# Mutating a minibinder against a RelE/ParE family toxin

The target, a type II toxin-antitoxin system RelE/ParE family toxin from Sphingobacteriaceae: MELKIKYSRIAFRDLKDIYQFISRDSVRYAKKEIDDIRYAIKKLRLHPYRGKVFEYSDDEFTRELVFKNYRIIYDIADNKTIIILTIHHHSRSLGRNSAIDI

The starting binder, 66 residues long: MSEEQREKILETLREVLPALAPGYDPSKIDFEKLADIVGEQLKKDPGADPYILAIVLLSKIPLRPQ

Computed backbone of the complex, before any changes:
């Protein structure tokens, strides 16, 4: 049985922010990038341990998958669920959401 | 860790909690202790992202009691 994927509110917001940022230049590329990220995450349903252990965590279930310039931080919960905690673009500023929305 | 840096970490933690667990009672979280932990991690690795650290730390707290 494949694991379920759940996105945290932060991960949903990250995807929205990535889409909005790229779509300023190309909506077509923004859609492709989001689709590529979602596909990389979907593969974790069969290979949940593919990401490396997140170094600053004390447990083996918090993982980091690197995909393009994104760090996808996720947690493997109860052997049945993968929770995507955040999708972080390494070169994005930490204040991107507040700068855009404010 | 400077006082300004600590205040920013506390602010980040307080923003992240409702994003992870809407409606969770913030009085049940020891934010001062969590800020100390984030600060210790940043001393060990100054390149670490305090926003990601806050997300991971808060995700370890049982925010959904049985």
């Amino acid at each position: 049985m494949e694991l379920k994927i759940k996105y945290s509110r932060i991960a949903f917001r990250d995807l929205k922010d990535i889409y909005q940022f790229i779509s300023r230049d190309s909506v077509r590329y923004a859609k492709k990038e989001i689709d590529d990220i979602r596909y990389a995450i979907k593969k974790l349903r069969l290979h949940p341990y593919r990401g490396k252990v997140f170094e600053y965590s004390d447990d083996e279930f918090t993982r980091e998958l690197v995909f393009k310039n994104y760090r996808i931080i996720y947690d493997i919960a109860d052997n049945k669920t993968i929770i995507i905690l955040t999708i972080h673009h390494h070169s994005r500023s930490l204040g991107r959401n507040s700068a855009i929305d404010i | 860790m400077s006082e300004e840096q600590r205040e920013k970490i506390l602010e980040t933690l307080r923003e992240v909690l409702p994003a992870l667990a809407p409606g969770y009672d913030p009085s049940k979280i020891d934010f001062e202790k969590l800020a100390d932990i984030v600060g210790e991690q940043l001393k060990k690795d100054p390149g670490a992202d305090p926003y990601i650290l806050a997300i991971v730390l808060l995700s370890k707290i049982p925010l959904r009691p049985q």

The site spans a target helix (Arg9, Ile10, Arg13), a strand surface (including Thr62, Asp75, Leu85 and His88) and loops carrying Phe54, Tyr56, Asp59 and Ile100. All structures and effects here come from a prediction model, and real binding may differ.

Every mutation is in the binder, and each design is compared with its parent, the best design so far.

## Gln41→Met/Lys60→Ser

Q: What does Gln41→Met/Lys60→Ser do?

A: Predicted affinity is much lower, and the model cannot place the binder with confidence. In the parent, Gln41 lies against target Tyr56, while Lys60 forms a salt bridge with target Asp59 and a hydrogen bond with target Thr62. Serine is short and uncharged, a plausible cause, though Met41 may contribute.

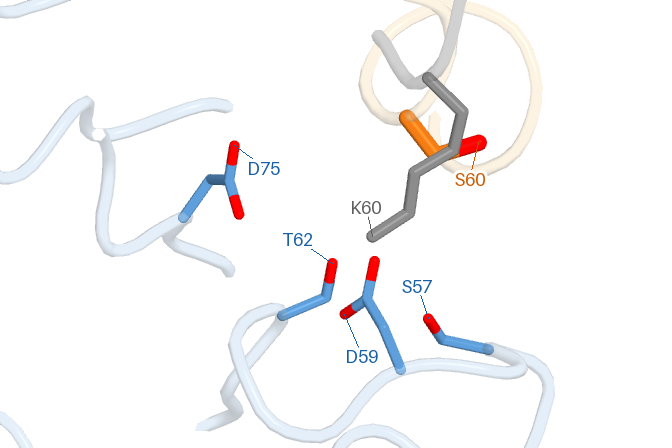
Lys60→Ser overlaid on the parent's pose near target Asp59 and Thr62, with the old side chain gray, the new one orange and target residues blue. Dashes in these pictures mark polar contacts in a single prediction; the text goes by what most predictions agree on, which may be fewer bonds.

## Ala19→Asp/Asp49→Ser

Q: How does Ala19→Asp/Asp49→Ser fare?

A: Predicted affinity holds about level. Asp19, in helix 1, keeps alanine's contact with target Ile10 and adds a salt bridge to target Arg13. Ser49 gives up a hydrogen bond to target His88. Gain and loss may cancel, or both may matter little.

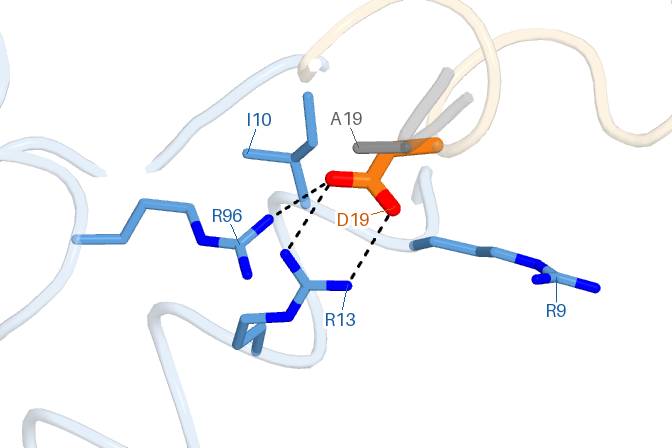
Ala19→Asp with target Ile10 and Arg13.

## Asp49→Asn/Arg64→Ile

Q: What follows from Asp49→Asn/Arg64→Ile?

A: The pair is predicted to boost binding and is carried forward. Asn49, in the loop before helix 3, keeps the hydrogen bond to target His88 without a charge. Neither arginine nor isoleucine at 64 touches the target consistently, so the contacts leave the gain unexplained.

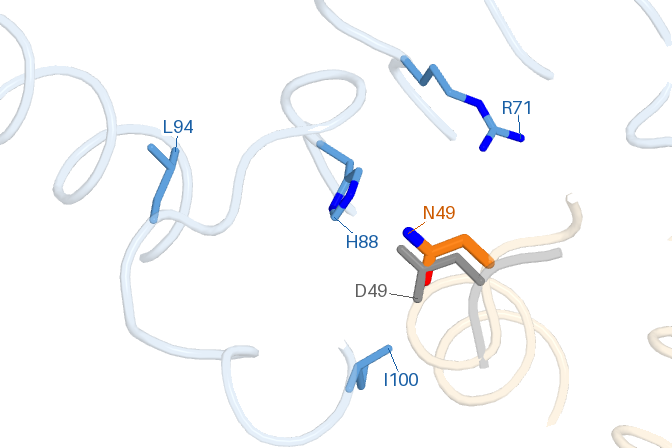
Asp49→Asn with target Arg71 and His88.

## Leu53→Phe

Q: What happens with Leu53→Phe in helix 3?

A: It is predicted to diminish binding sharply. Leucine nestles against target Phe54 and Tyr56; phenylalanine reaches only Tyr56, and binder Ile55 loses target Leu85. The rigid ring probably keeps the helix from seating properly.

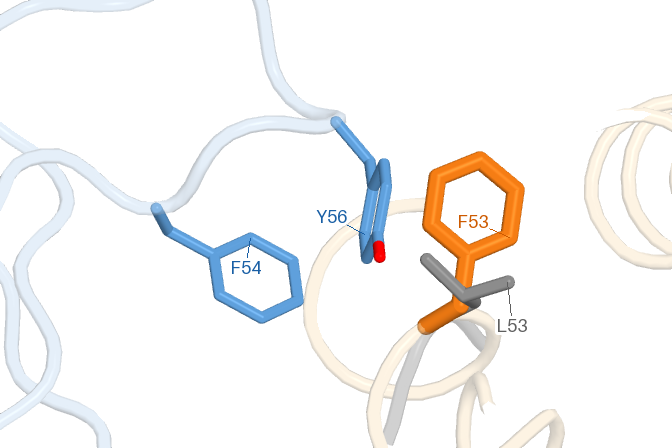
Leu53→Phe with target Phe54 and Tyr56.

## Ala19→Glu

Q: How does Ala19→Glu compare with the parent?

A: Predicted affinity is lower. Like aspartate earlier, glutamate retains target Ile10 and pairs with target Arg13. The contacts do not explain the drop, but neither design with this salt bridge comes out ahead.

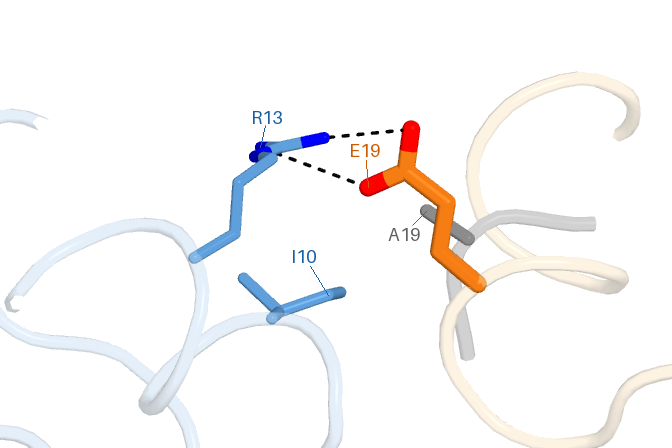
Ala19→Glu with target Ile10 and Arg13.

## Thr12→Ile

Q: What is the effect of Thr12→Ile?

A: Predicted binding is essentially unchanged, and the parent stays. Both side chains reach from helix 1 to target Ile100, so extra hydrophobicity seems to add little. A new hydrogen bond from binder Gln41 to the backbone of target Tyr56 brings no evident benefit.

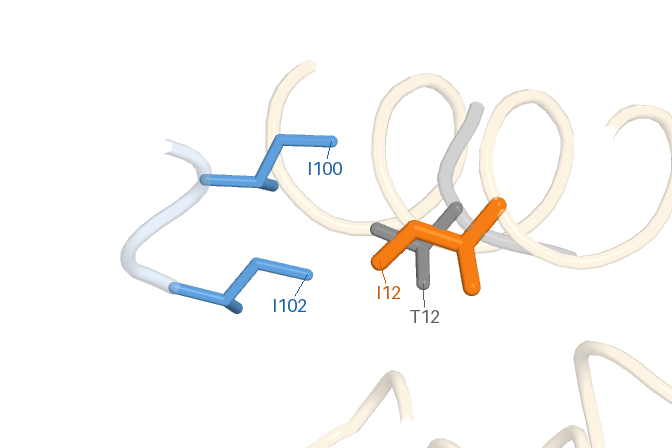
Thr12→Ile with target Ile100 and Ile102.

## Val16→Met/Lys60→Pro

Q: What comes of Val16→Met/Lys60→Pro?

A: Predicted affinity is far lower, with no reliable bound arrangement. Val16 only grazes target Ile10 in the parent. Proline cannot supply lysine's bonds to target Asp59 and Thr62 and may distort helix 3, though the two mutations cannot be judged separately.

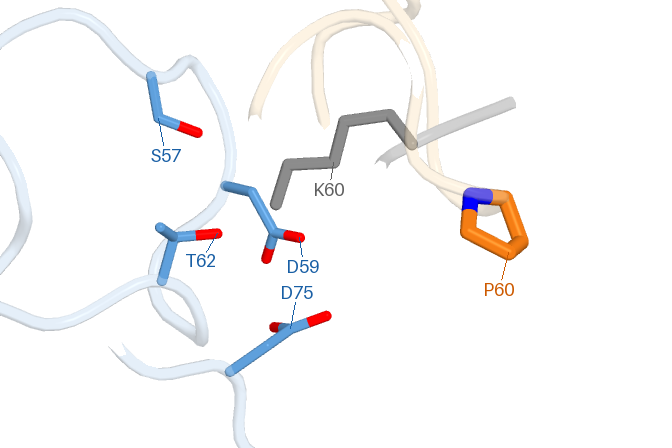
Lys60→Pro overlaid on the parent's pose near target Asp59 and Thr62.

## Val16→Ile/Lys60→Arg

Q: And Val16→Ile/Lys60→Arg?

A: This design is predicted to diminish binding. Ile16 sits more fully against target Ile10. Arg60 keeps the hydrogen bond to target Thr62 and adds one to target Ser57, but its salt bridge moves from target Asp59 to Asp58. Either the changed partner or the bulkier Ile16 could be responsible.

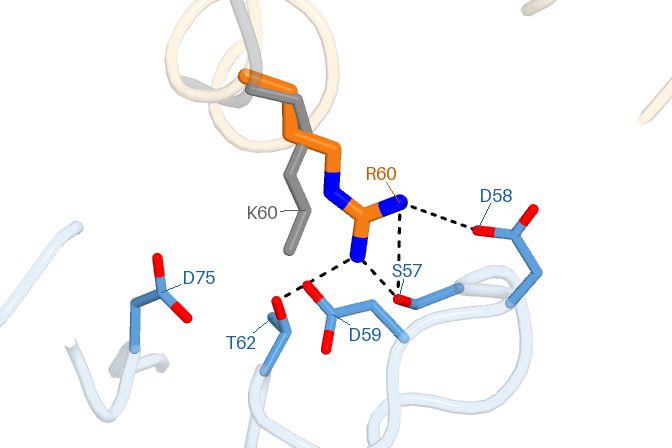
Lys60→Arg with target Ser57, Asp58, Asp59 and Thr62.

## Pro18→Lys/Asp36→Glu

Q: What does Pro18→Lys/Asp36→Glu change?

A: Predicted affinity is higher, making this the new parent. The positions, in helices 1 and 2, make no lasting target contact before or after. Lysine and glutamate generally suit helices better than proline and aspartate, so a steadier fold is one possible reason.

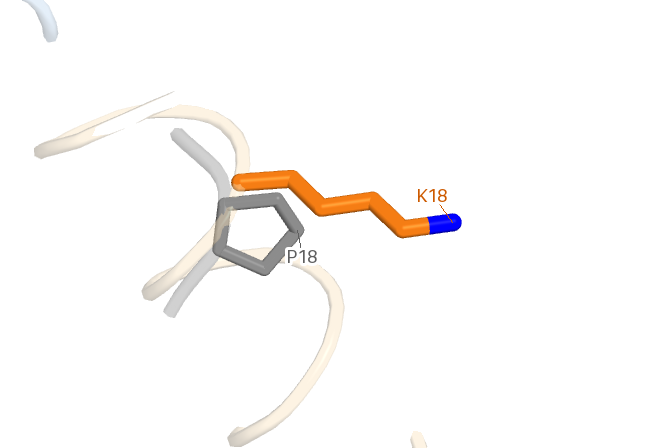
Pro18→Lys, with no target residue near enough to draw.

## Ile52→Phe/Lys60→Ser

Q: How does Ile52→Phe/Lys60→Ser perform?

A: Predicted binding falls steeply, and the binder's placement becomes uncertain. The parent's Ile52, in helix 3, fits against target Phe54, Ile73 and His88, where a ring may be too large. Ser60 again removes the charge facing target Asp59, so either mutation could be the cause.

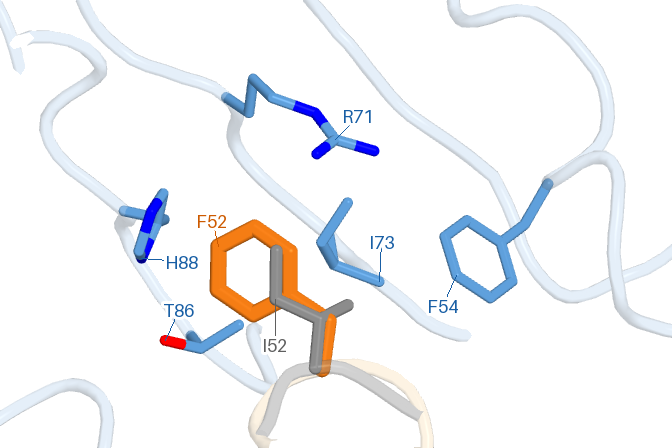
Ile52→Phe overlaid on the parent's pose near target Phe54, Ile73 and His88.

## Pro62→Val

Q: What results from Pro62→Val at the end of helix 3?

A: It is predicted to boost binding greatly and joins the parent. Neither residue engages the target directly, but binder Ile64 now settles against target Asp75 and Ala77. Removing proline's backbone constraint probably lets the tail lie along the target's strand.

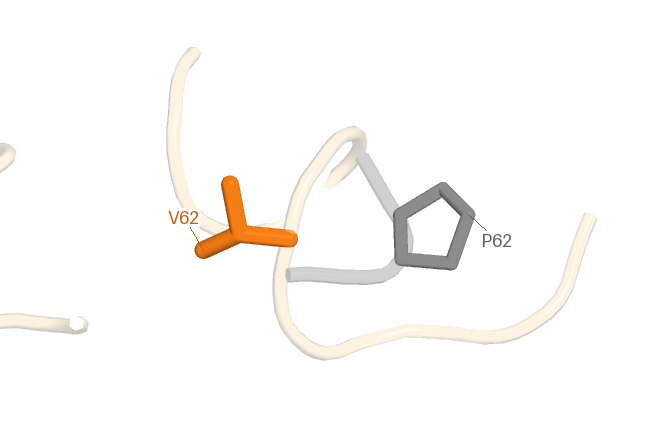
Pro62→Val, with no target residue close enough to show.

## Ile52→Tyr

Q: Where does Ile52→Tyr leave the design?

A: Predicted affinity is lower. Tyrosine touches target Ile73, Thr86 and His88 and hydrogen-bonds to His88 and Asn97, but loses isoleucine's contact with target Phe54. Binder Ile64 also leaves target Ala77. Despite small gains elsewhere, a compact side chain beside Phe54 seems worth more than the added bonds.

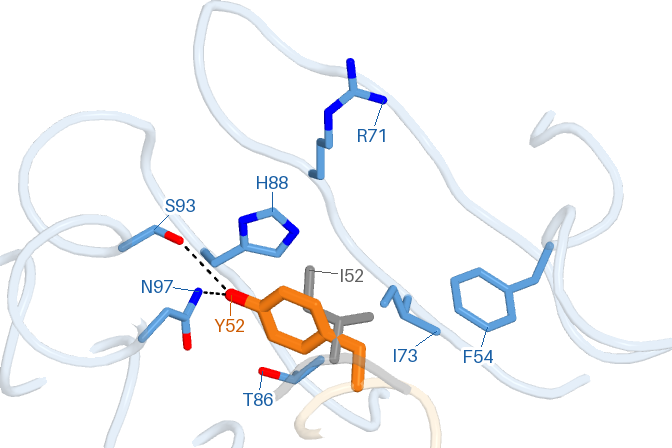
Ile52→Tyr with target Phe54, Ile73, Thr86, His88 and Asn97.

## Ala48→Val/Ser59→Met

Q: What about Ala48→Val/Ser59→Met?

A: A large drop in affinity is predicted. Val48 still meets target Tyr56, and Met59 adds target Asp75 to serine's contact with Leu85. However, binder Leu53 loses target Phe54 and Tyr56, and binder Ile55 loses target Leu85. Extra bulk at either position may lever helix 3 away.

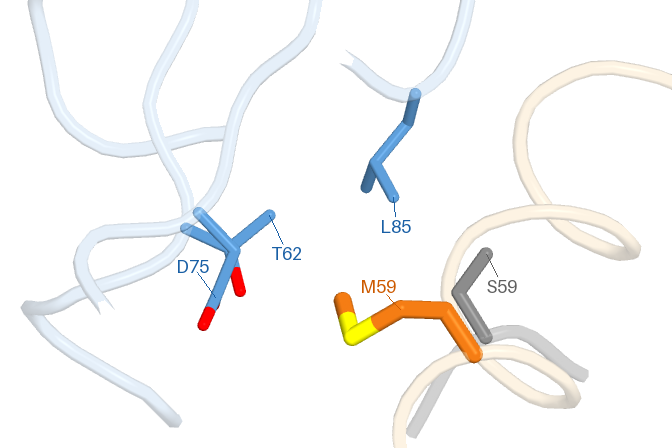
Ser59→Met with target Thr62, Asp75 and Leu85.

## Gln5→Ile

Q: How does the design respond to Gln5→Ile?

A: Predicted affinity stays about the same, and the mutation is not kept. This early position in helix 1 has no persistent target contact with either residue, so the hydrophobic side chain apparently finds no partner.

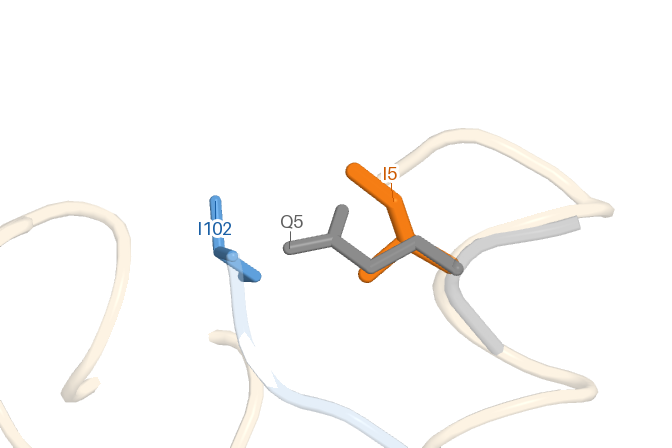
Gln5→Ile with target Ile102.

## Pro22→Trp/Ile64→His

Q: What do Pro22→Trp/Ile64→His do together?

A: They are predicted to diminish binding. Pro22, in a loop, rests against target Arg9, which tryptophan merely brushes. His64 loses isoleucine's contacts with target Asp75 and Ala77. Binder Lys8 gains target Ile102, but that seems too little to compensate.

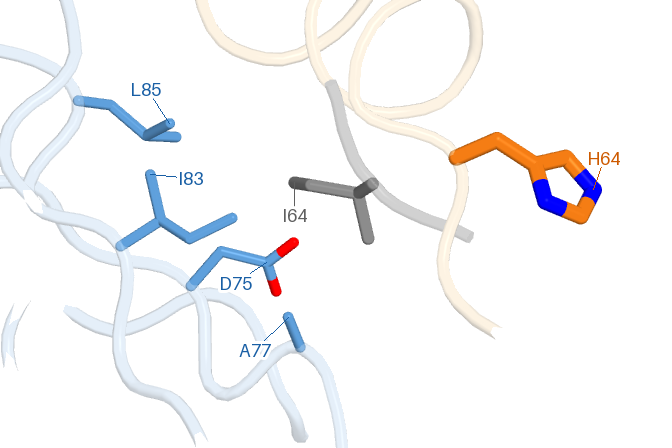
Ile64→His with target Asp75 and Ala77.

## Gln5→Met/Ile55→Lys

Q: What is the outcome of Gln5→Met/Ile55→Lys?

A: Predicted affinity is much lower. Position 5 remains clear of the interface. Ile55 spans target Ile10, Leu85 and Thr86; lysine drops Leu85 and forms a salt bridge with target Asp14. The binder shifts, separating its Ala19 from target Ile10, its Tyr51 from target Arg13 and its Val56 from target Thr62. A charge in this hydrophobic patch is the likely cause.

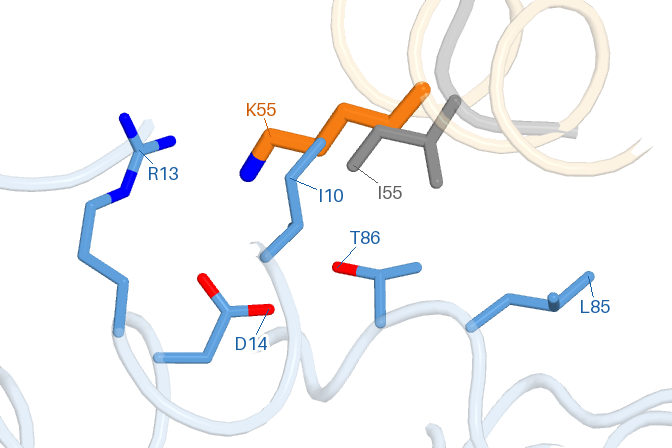
Ile55→Lys with target Ile10, Asp14, Leu85 and Thr86.

## Lys8→Arg/Pro50→Gly

Q: How does Lys8→Arg/Pro50→Gly turn out?

A: No clear change in binding is predicted, so the parent stands. Arg8 trades light contact with target Ala99 and Ile100 for firmer contact with Ile102, while Gly50 loosens proline's hold on target Ile100. This edge of the site may simply be tolerant.

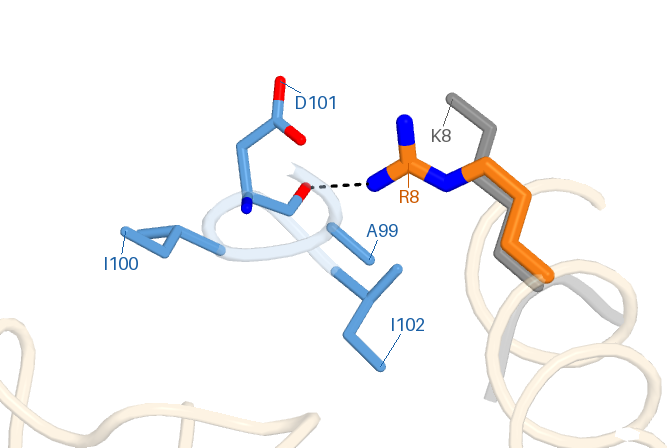
Lys8→Arg with target Ala99, Ile100 and Ile102.

## Gln5→Asp/Leu53→Glu

Q: What follows from Gln5→Asp/Leu53→Glu?

A: The pair is predicted to diminish binding severely. Asp5 stays off the target, while Glu53 keeps target Phe54 but loses Tyr56. Binder Ala48 also loses target Tyr56, and binder Ile64 loses target Ala77. A carboxylate probably suits this aromatic surface poorly.

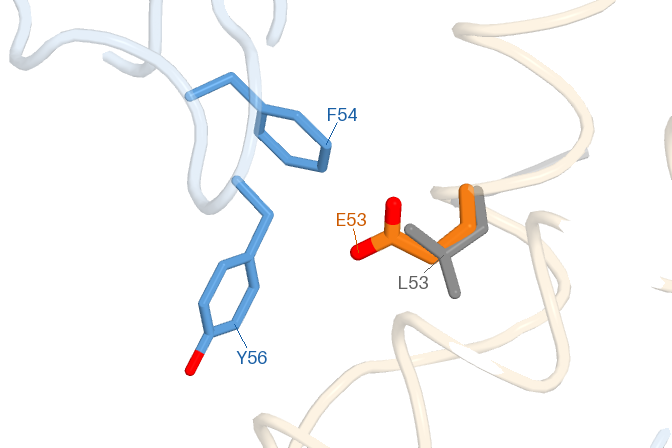
Leu53→Glu with target Phe54 and Tyr56.

## Gln41→Val/Lys60→Tyr

Q: How does Gln41→Val/Lys60→Tyr compare?

A: Predicted affinity is lower. Val41 preserves the contact with target Tyr56. Tyr60 hydrogen-bonds to target Ser57 and Thr62 but cannot replace the salt bridges that lysine makes in this parent with target Asp59 and Asp75. Binder Ile64 also slips off target Ala77. The missing charge is a likely contributor.

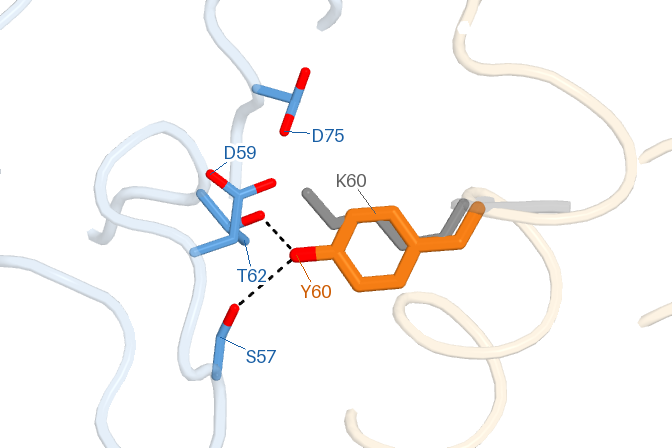
Lys60→Tyr with target Ser57, Asp59, Thr62 and Asp75.

## The final design

The best design carries Pro18→Lys/Asp36→Glu/Asp49→Asn/Pro62→Val/Arg64→Ile. Its interface is modelled with confidence, and its predicted affinity is much higher than at the start.

Its sequence: MSEEQREKILETLREVLKALAPGYDPSKIDFEKLAEIVGEQLKKDPGANPYILAIVLLSKIVLIPQ

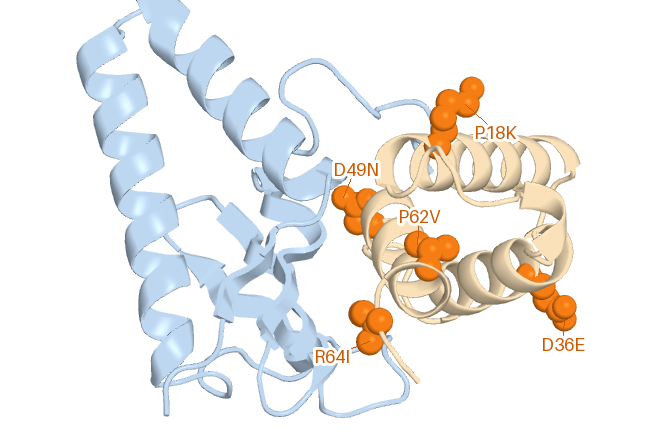
The final complex, with the target pale blue, the binder pale orange and side chains that differ from the start as orange spheres.

## What this target wants

The predictions favor an aliphatic face on binder helix 3: Ile52 against target Phe54 and His88, Leu53 against target Phe54 and Tyr56, Ile55 against target Ile10 and Leu85, and Val56 against target Phe54 and Thr62. Small residues at binder positions 48 and 59 appear to leave room for this fit.

Around that core, they favor binder Lys60 facing target Asp59, Asp75 and Thr62, although its replacements were only tested alongside other mutations. Binder Asn49 and Tyr51 supply hydrogen bonds to target His88 and Arg13. Valine in place of proline at binder position 62 appears to bring Ile64 onto target Asp75 and Ala77.

The predictions disfavor rings at binder positions 52 and 53, charges at 53 and 55, and glutamate at 19. New salt bridges or hydrogen bonds are not expected to pay when they cost the existing hydrophobic fit.